Designing a minibinder against a Sphingomonas PIN domain nuclease

The target was a PIN domain nuclease from a Sphingomonas toxin-antitoxin system.

Target sequence: MKLLIDTHVAIWWALGNEKLSLQGRALIGDPGNDISVSIATLWEIAVKNALQRSEPIGVSVDTAARLMDEAGFDVLAIERRHLLAIERLPLHHRDPFDRMLVAQAAVDGYRLVTHDRALAAYGDHVLLV

Starting binder sequence: QSEEEEKNMKQIIENLKESGNNEALKEAKKIFKAYKKTSDPKLKFKYFMKMATAYNRAKKAEK

The predicted pose of the binder on its target:
Amino acid sequence: MKLLIDTHVAIWWALGNEKLSLQGRALIGDPGNDISVSIATLWEIAVKNALQRSEPIGVSVDTAARLMDEAGFDVLAIERRHLLAIERLPLHHRDPFDRMLVAQAAVDGYRLVTHDRALAAYGDHVLLV
Amino acid sequence: QSEEEEKNMKQIIENLKESGNNEALKEAKKIFKAYKKTSDPKLKFKYFMKMATAYNRAKKAEK
């Protein structure tokens, strides 16, 4: 499967954090799966770090980028088609970073791997971990 | 959980044999040996993650 993993799942895997569920570990570690992260994840980290003058996710943006490269994750760019999809996305969730991930997954045929139960409303392509 | 990790690690090794990536295969076998020597679940996860990460990097390098 093509997997797009959310911000926390990506960082938890890269750091070996036990907060990552057994299901999340099994999905990311399955050799049959191709693992991607969005550039929106790096944008989320940068925005939250700047606004809170801290590291609420636990890493700098530079550290997060390095960890994702070291983990061998593909980094997905944001394209026009993703932006068009966001305008039509049902308002089950309001976080712009999460909405971008949902849009990218839907448009490009990914399963979205997330720890956020609110995103399950977007359909069966959302895998809760 | 150890069963799911080991299943995935064995599949990685089999995929690396099929692709003929001998350097990645040698590393994966070394990691698997270390994984099997420990009973600590936290350390097992770290070895599992290390092998899966090495495999993801090997796949990316082939593109």

All structures and binding effects here were model predictions, and experiments might show something different.

The first candidate made the binder substitutions N8H, N15K, M51A and T53E. N8 had hydrogen-bonded to the target's A26 backbone and touched G29, D30 and P31. N15 had grazed target P31, M51 had no steady contact, and T53 had rested on target A71. As long as these substitutions were included, the binder was predicted to outbind the starting design, and it became the running best. H8 lay against target A26, D30 and P31, and K15 against P31. E53 kept target A71 and hydrogen-bonded to W13, plausibly by accepting the indole NH, though no substitution could be credited alone.

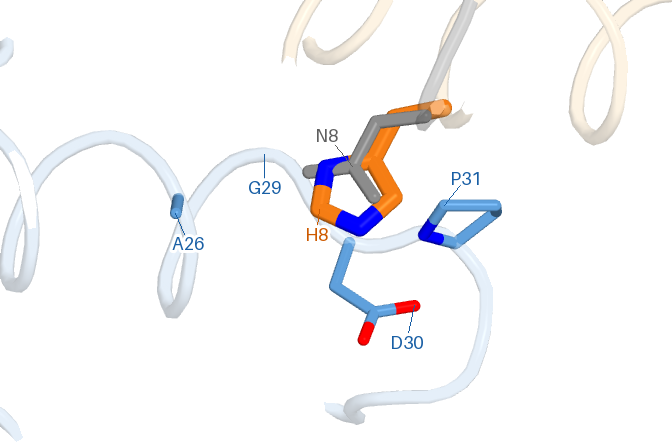
N8H near target A26, G29, D30 and P31, with the old side chain gray, the new one orange and target residues blue. Here and below, any dashes link polar atoms that lie close in one sampled model; some don't hold up in repeat predictions, and the text doesn't count them.

Next came K15R, F48R, E53D and R57K. On the target, K15 had touched P31, F48 had touched G29, E53 had bonded to W13, and R57 to the E70 backbone. Once these were introduced, the binder became far weaker than the running best in the prediction. It could not be placed reliably, so no contacts explained the loss.

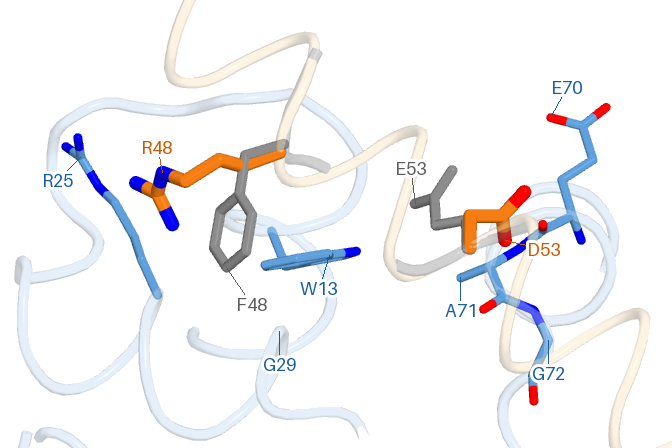
E53D and F48R laid onto the earlier pose, near target W13, R25, G29 and A71.

K15I and N56I replaced the lysine on target P31 and an asparagine that bonded to the target's A71 backbone and touched G72. As far as predicted binding went, the pair was strongly detrimental. No dependable pose emerged. Isoleucine has no hydrogen-bonding side chain and may have fitted poorly against that stretch of backbone.

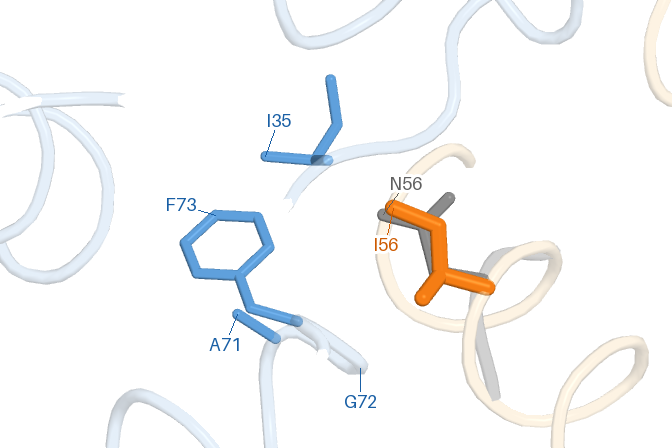
N56I laid onto the earlier pose, near target I35, A71, G72 and F73.

F48Y and K63R changed a ring resting on target G29 and a terminal lysine that by then had no steady partner. The computed binding call was a gain, and both were carried into the new running best. Y48 touched target R25 as well as G29, and R63 formed a salt bridge with target D74, while binder K42 lost its bridge to target E18. Broader ring packing, the new charge pair, or both may have helped.

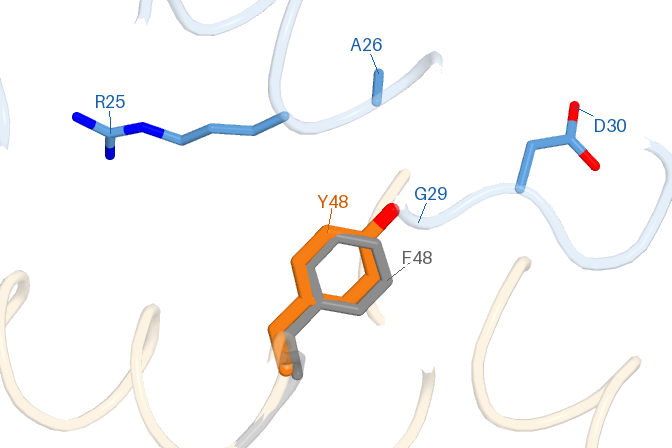
F48Y beside target R25, A26, G29 and D30.

E53P and K59R altered the partner of target W13 and a lysine that engaged target D34 and the N33 backbone. With this pair included, the binder was expected to fall far below the running best. R59 kept only the salt bridge, P53 touched only target A71, and binder A52 came away from target W13 and G29. Proline probably distorted the helix besides removing the bond to the tryptophan.

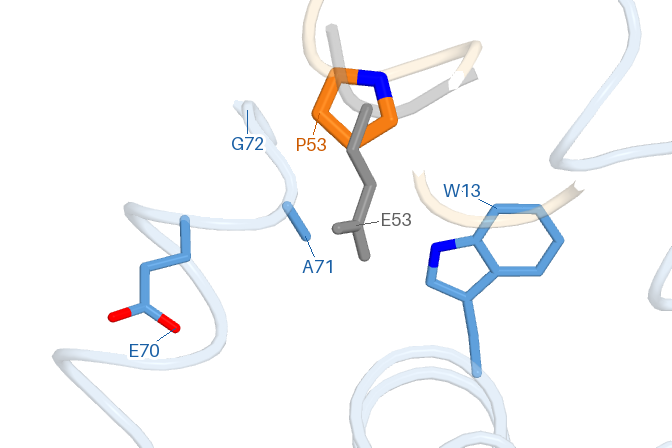
E53P beside target W13, E70, A71 and G72.

Another candidate combined E5P, F45W, M49R and N56Q. E5 had no steady contact. F45 had lain on target W13, G16 and R25, M49 on target W13 and A14, and N56 at target A71 and G72. Once these were introduced, modelled binding became neither tighter nor weaker, and the running best stood. W45 kept the old contacts and added target L20 and a bond to the G16 backbone. R49 still touched target W13, and Q56 bonded to the target's N33 backbone. A larger aromatic ring apparently fitted at binder position 45, but the added contacts brought no net benefit.

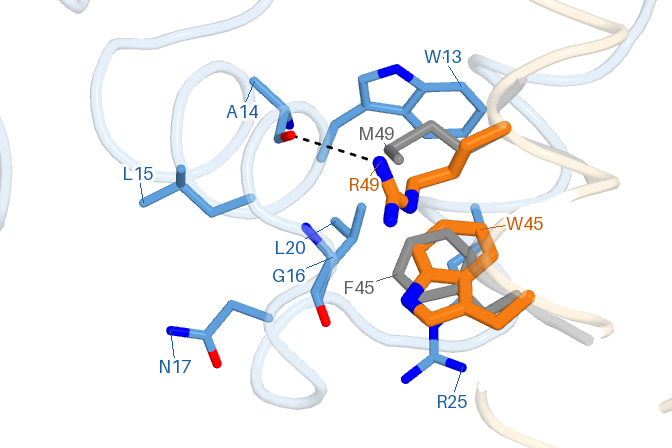
F45W and M49R near target W13, A14, G16, L20 and R25.

E53K and K60E reversed the charges of residues bonded to target W13 and the F73 backbone, respectively. For predicted binding, this was severely detrimental. The binder had no trustworthy placement. Lysine cannot accept a hydrogen bond from tryptophan, which may have contributed.

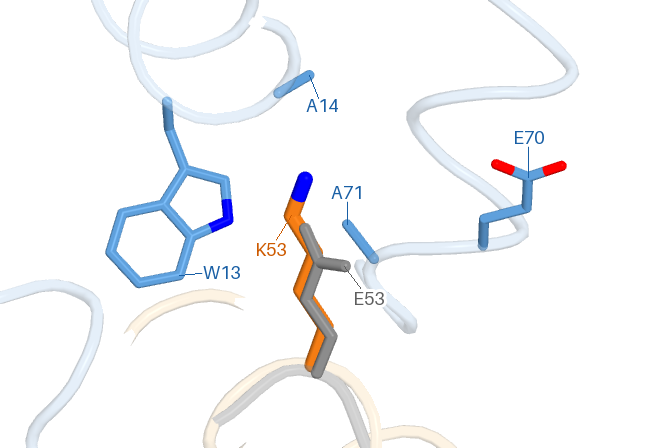
E53K laid onto the earlier pose, near target W13, A14, E70 and A71.

K15V, A52Y, E53F and K60H came together. On the target, K15 had touched P31, A52 had sat against W13 and G29, E53 had bonded to W13, and K60 to the F73 backbone. The computed call was a large loss. Y52 reached additionally to target I28 and F73, but F53 left target W13, and binder R57 and R63 lost their polar links. Bulky rings may have kept the helix from seating closely.

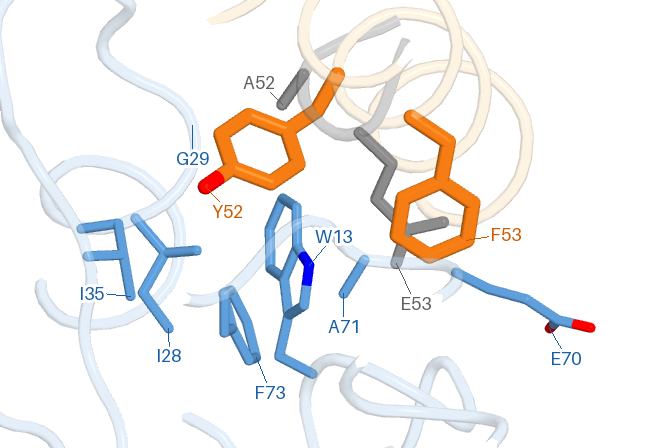
A52Y and E53F among target W13, I28, G29, A71 and F73.

Q1V and Y48Q changed the residue on target L22 and the ring on target R25 and G29. As long as both were included, the binder was predicted to underperform the running best. V1 kept its contact. Q48 bonded to the target's R25 backbone, but neither it nor binder A52 rested on target G29. A hydrogen bond seemed a poor exchange for a flat ring over glycine.

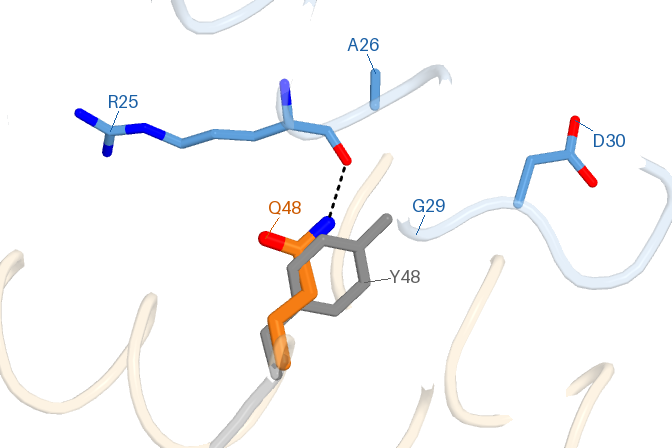
Y48Q beside target R25, A26, G29 and D30.

K42S and A52Q replaced a lysine touching target E18 and the alanine against target W13 and G29. Once they were introduced, predicted binding became much weaker. S42 bonded to target E18 and Q52 to the target's I28 backbone, yet binder E53 lost its packing against target W13. Crowding at binder position 52 was again a plausible cause.

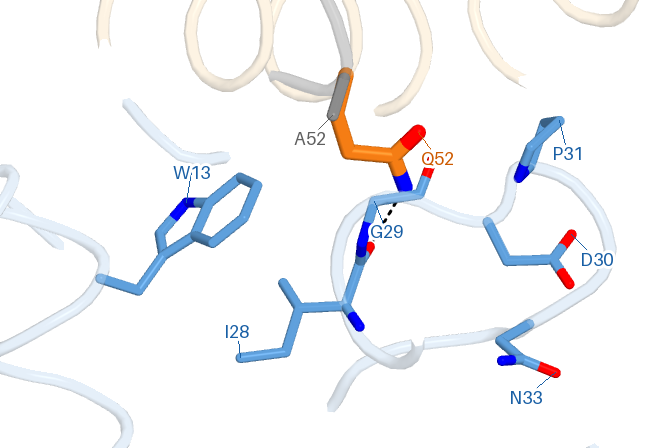
A52Q near target W13, I28 and G29.

The next candidate carried Q1S, H8F, M49L and E53M. Q1 had touched target L22, H8 the target's A26, D30 and P31, and both M49 and E53 target W13. As far as modelled binding went, the set was highly detrimental. F8 added target G29 and L49 kept W13, but S1 had no steady contact, and M53 lay on target A14 and A71. Losing the hydrogen bond to the tryptophan may have outweighed any new packing.

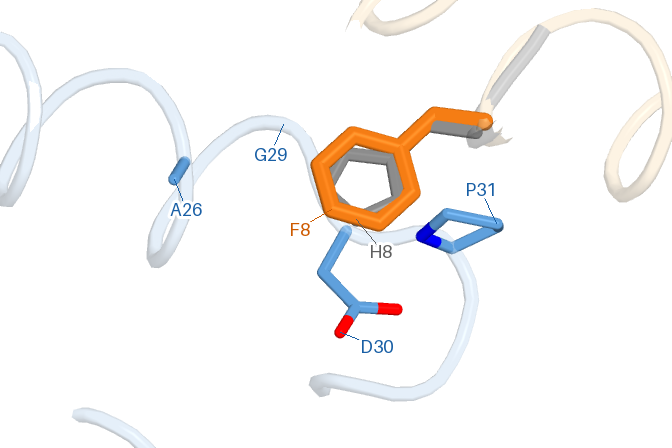
H8F beside target A26, G29, D30 and P31.

Y48H and E53D exchanged the ring on target R25 and G29 and shortened the acid bonded to target W13. The predicted binding call was no change, so neither was kept. H48 rested on target G29 and bonded to its backbone, while D53 preserved the bond to target W13. Aspartate therefore seemed an unlikely sole cause of the earlier loss in the candidate containing F48R.

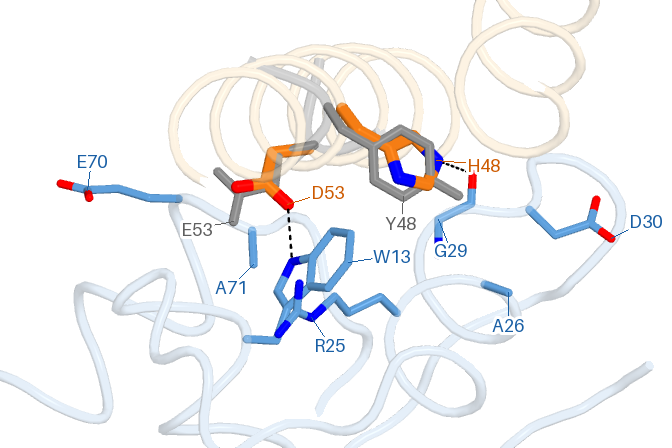
E53D and Y48H near target W13, R25, G29 and A71.

F45E and K59W replaced the ring on target W13, G16 and R25 and the lysine paired with target D34. With these included, the binder was expected to trail the running best by a wide margin. Its position was unresolved, though giving up both aromatic packing and a salt bridge was a likely cost.

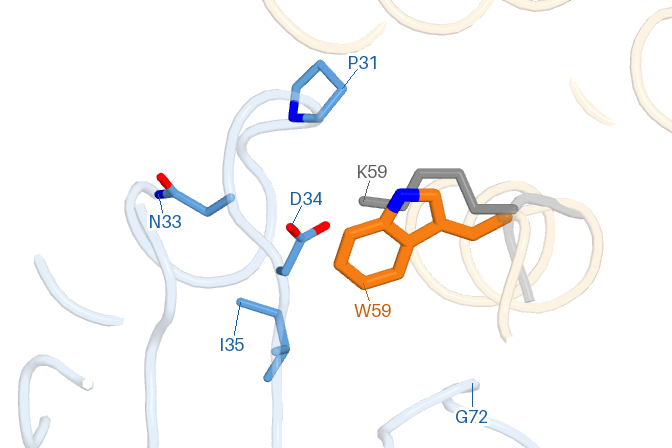
K59W laid onto the earlier pose, near target P31, N33 and D34.

A52N and R63I changed the alanine against target W13 and G29 and the arginine paired with target D74. Once they were introduced, the binder became far weaker in the model, with no reliable pose. This fitted a need for a small residue at binder position 52, although isoleucine also ruled out the terminal salt bridge.

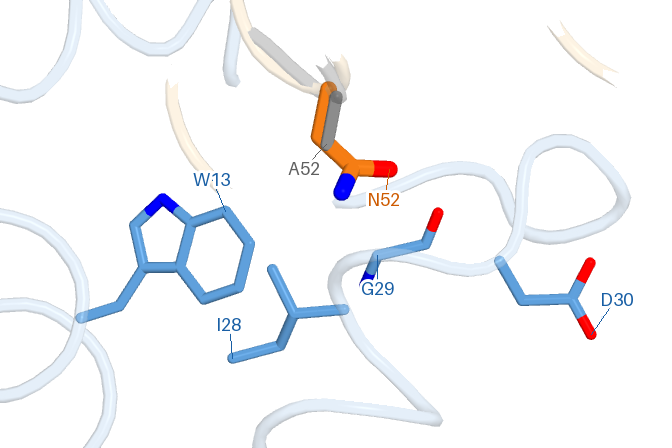
A52N laid onto the earlier pose, near target W13, I28, G29 and D30.

F45L and N56S shrank the residues facing the target's W13 patch and its A71 and G72, respectively. In terms of predicted binding, they were very detrimental. The binder adopted a different pose, with L45 on target R66 and S56 bonded to the backbone of target S54 and P56. The smaller side chains perhaps could not hold the original site.

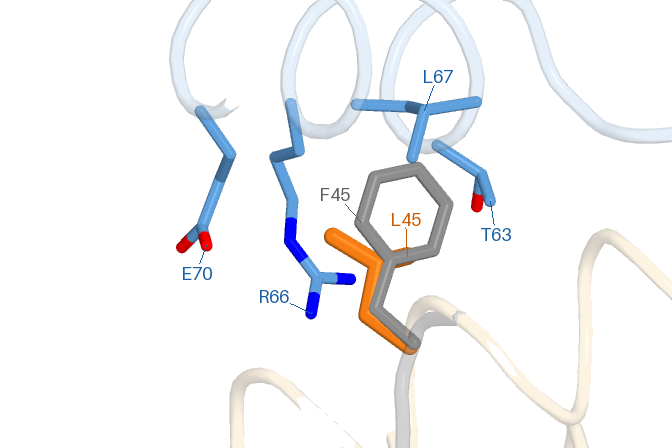
F45L with the old binder laid onto the new pose, near target T63, R66, L67 and E70.

I12W and E53Y put aromatic rings where isoleucine had touched target P31 and glutamate had bonded to target W13. The computed call was a heavy loss. No convincing complex formed in the model, so excess bulk at either site remained only a possible explanation.

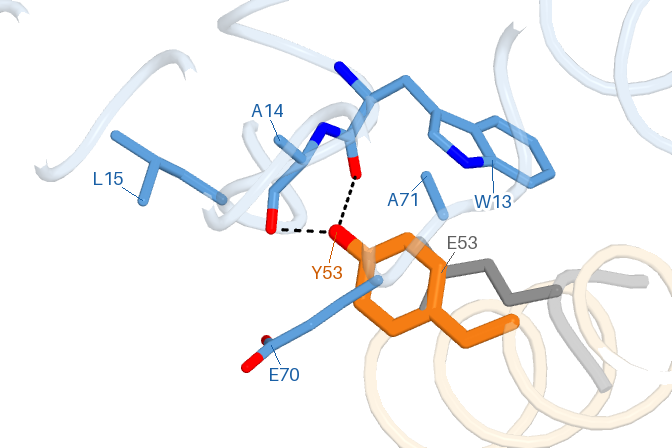
E53Y near target W13, A14, E70 and A71.

H8K and F45E replaced the rings on target A26, D30 and P31 and on target W13, G16 and R25. As long as these were included, the binder was predicted to underperform the running best greatly. K8 kept similar neighbors. E45 formed a salt bridge with target R25 but left W13 and G16, suggesting that a charge pair could not replace aromatic cover there.

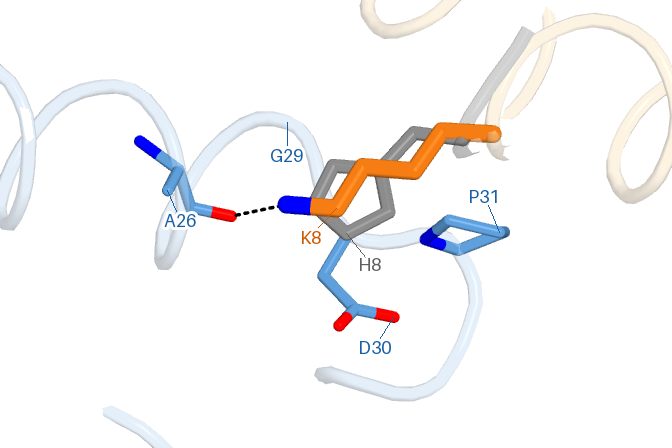
H8K beside target A26, G29, D30 and P31.

K42E and E53N changed the lysine touching target E18 and the acid bonded to target W13. Once they were introduced, predicted binding became neither tighter nor weaker, and the running best stayed. E42 sat near target E18 despite their like charges, and N53 kept the bond to target W13. Binder position 53 thus appeared to need a hydrogen-bond acceptor more than a negative charge.

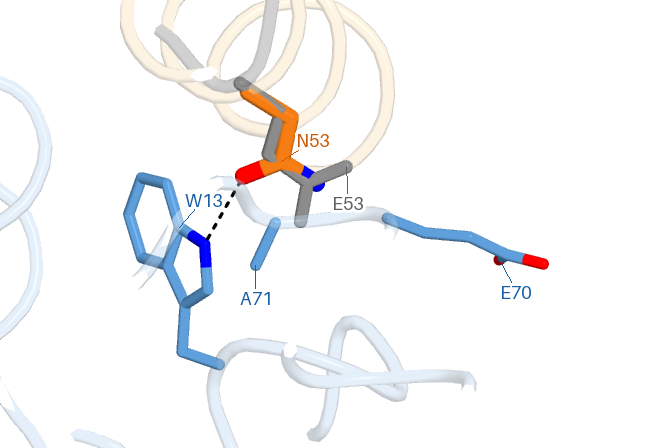
E53N beside target W13, E70 and A71.

H8F, Q11F, I12V and R57P were tried together. H8 and I12 had rested on target P31, Q11 had brushed target D30 and P31, and R57 had bonded to the target's E70 backbone. As far as computed binding went, the combination was strongly detrimental. No pose could be trusted. Proline may have disrupted the main binding helix, but its effect was not isolated.

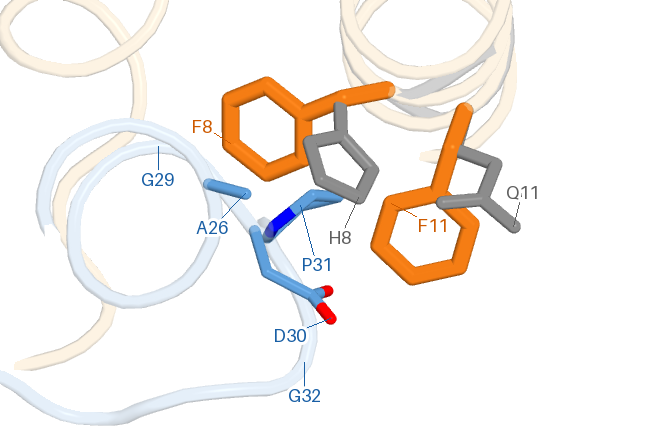
H8F and Q11F laid onto the earlier pose, near target A26, D30 and P31.

The overall best design carried N8H, N15K, F48Y, M51A, T53E and K63R. It had a confidently modelled interface and was predicted to bind far better than the start.

Final binder sequence: QSEEEEKHMKQIIEKLKESGNNEALKEAKKIFKAYKKTSDPKLKFKYYMKAAEAYNRAKKAER

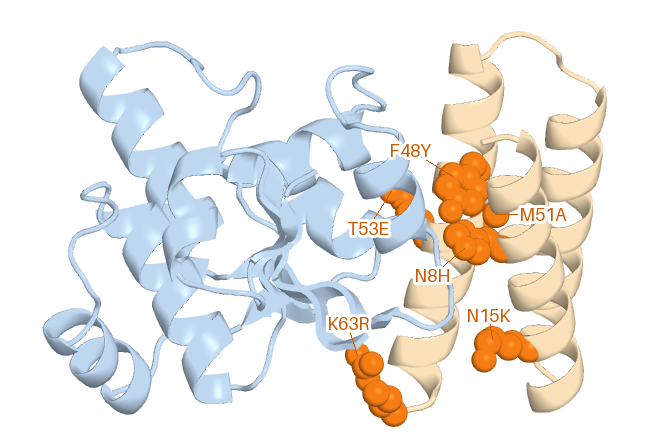
The final complex, with the target pale blue, the binder pale orange and side chains that differ from the start as orange spheres.

The predictions favored a binder whose third helix covered target W13 and G29, with binder positions 45, 48, 52 and 53 at the center. They favored phenylalanine or tryptophan at 45, a ring such as tyrosine or histidine at 48, and a small alanine at 52. At 53 they favored glutamate, aspartate or asparagine, each able to accept a hydrogen bond from target W13. Around this center, binder H8, I12, K15 and Y55 enclosed target P31, and binder M49 added packing on target W13. The binder's polar N56, R57 and K60 bonded to the target backbone, and its basic K59 and R63 paired with target D34 and D74.

The predictions disfavored larger residues at binder position 52, loss of the ring at 45 or 48, hydrophobic, aromatic or basic residues at 53, and proline within the third helix. Because substitutions always came in groups, these preferences were inferences from recurring patterns. Extra contacts alone were a poor guide, and the favored designs kept the central packing and the hydrogen bond to target W13 together.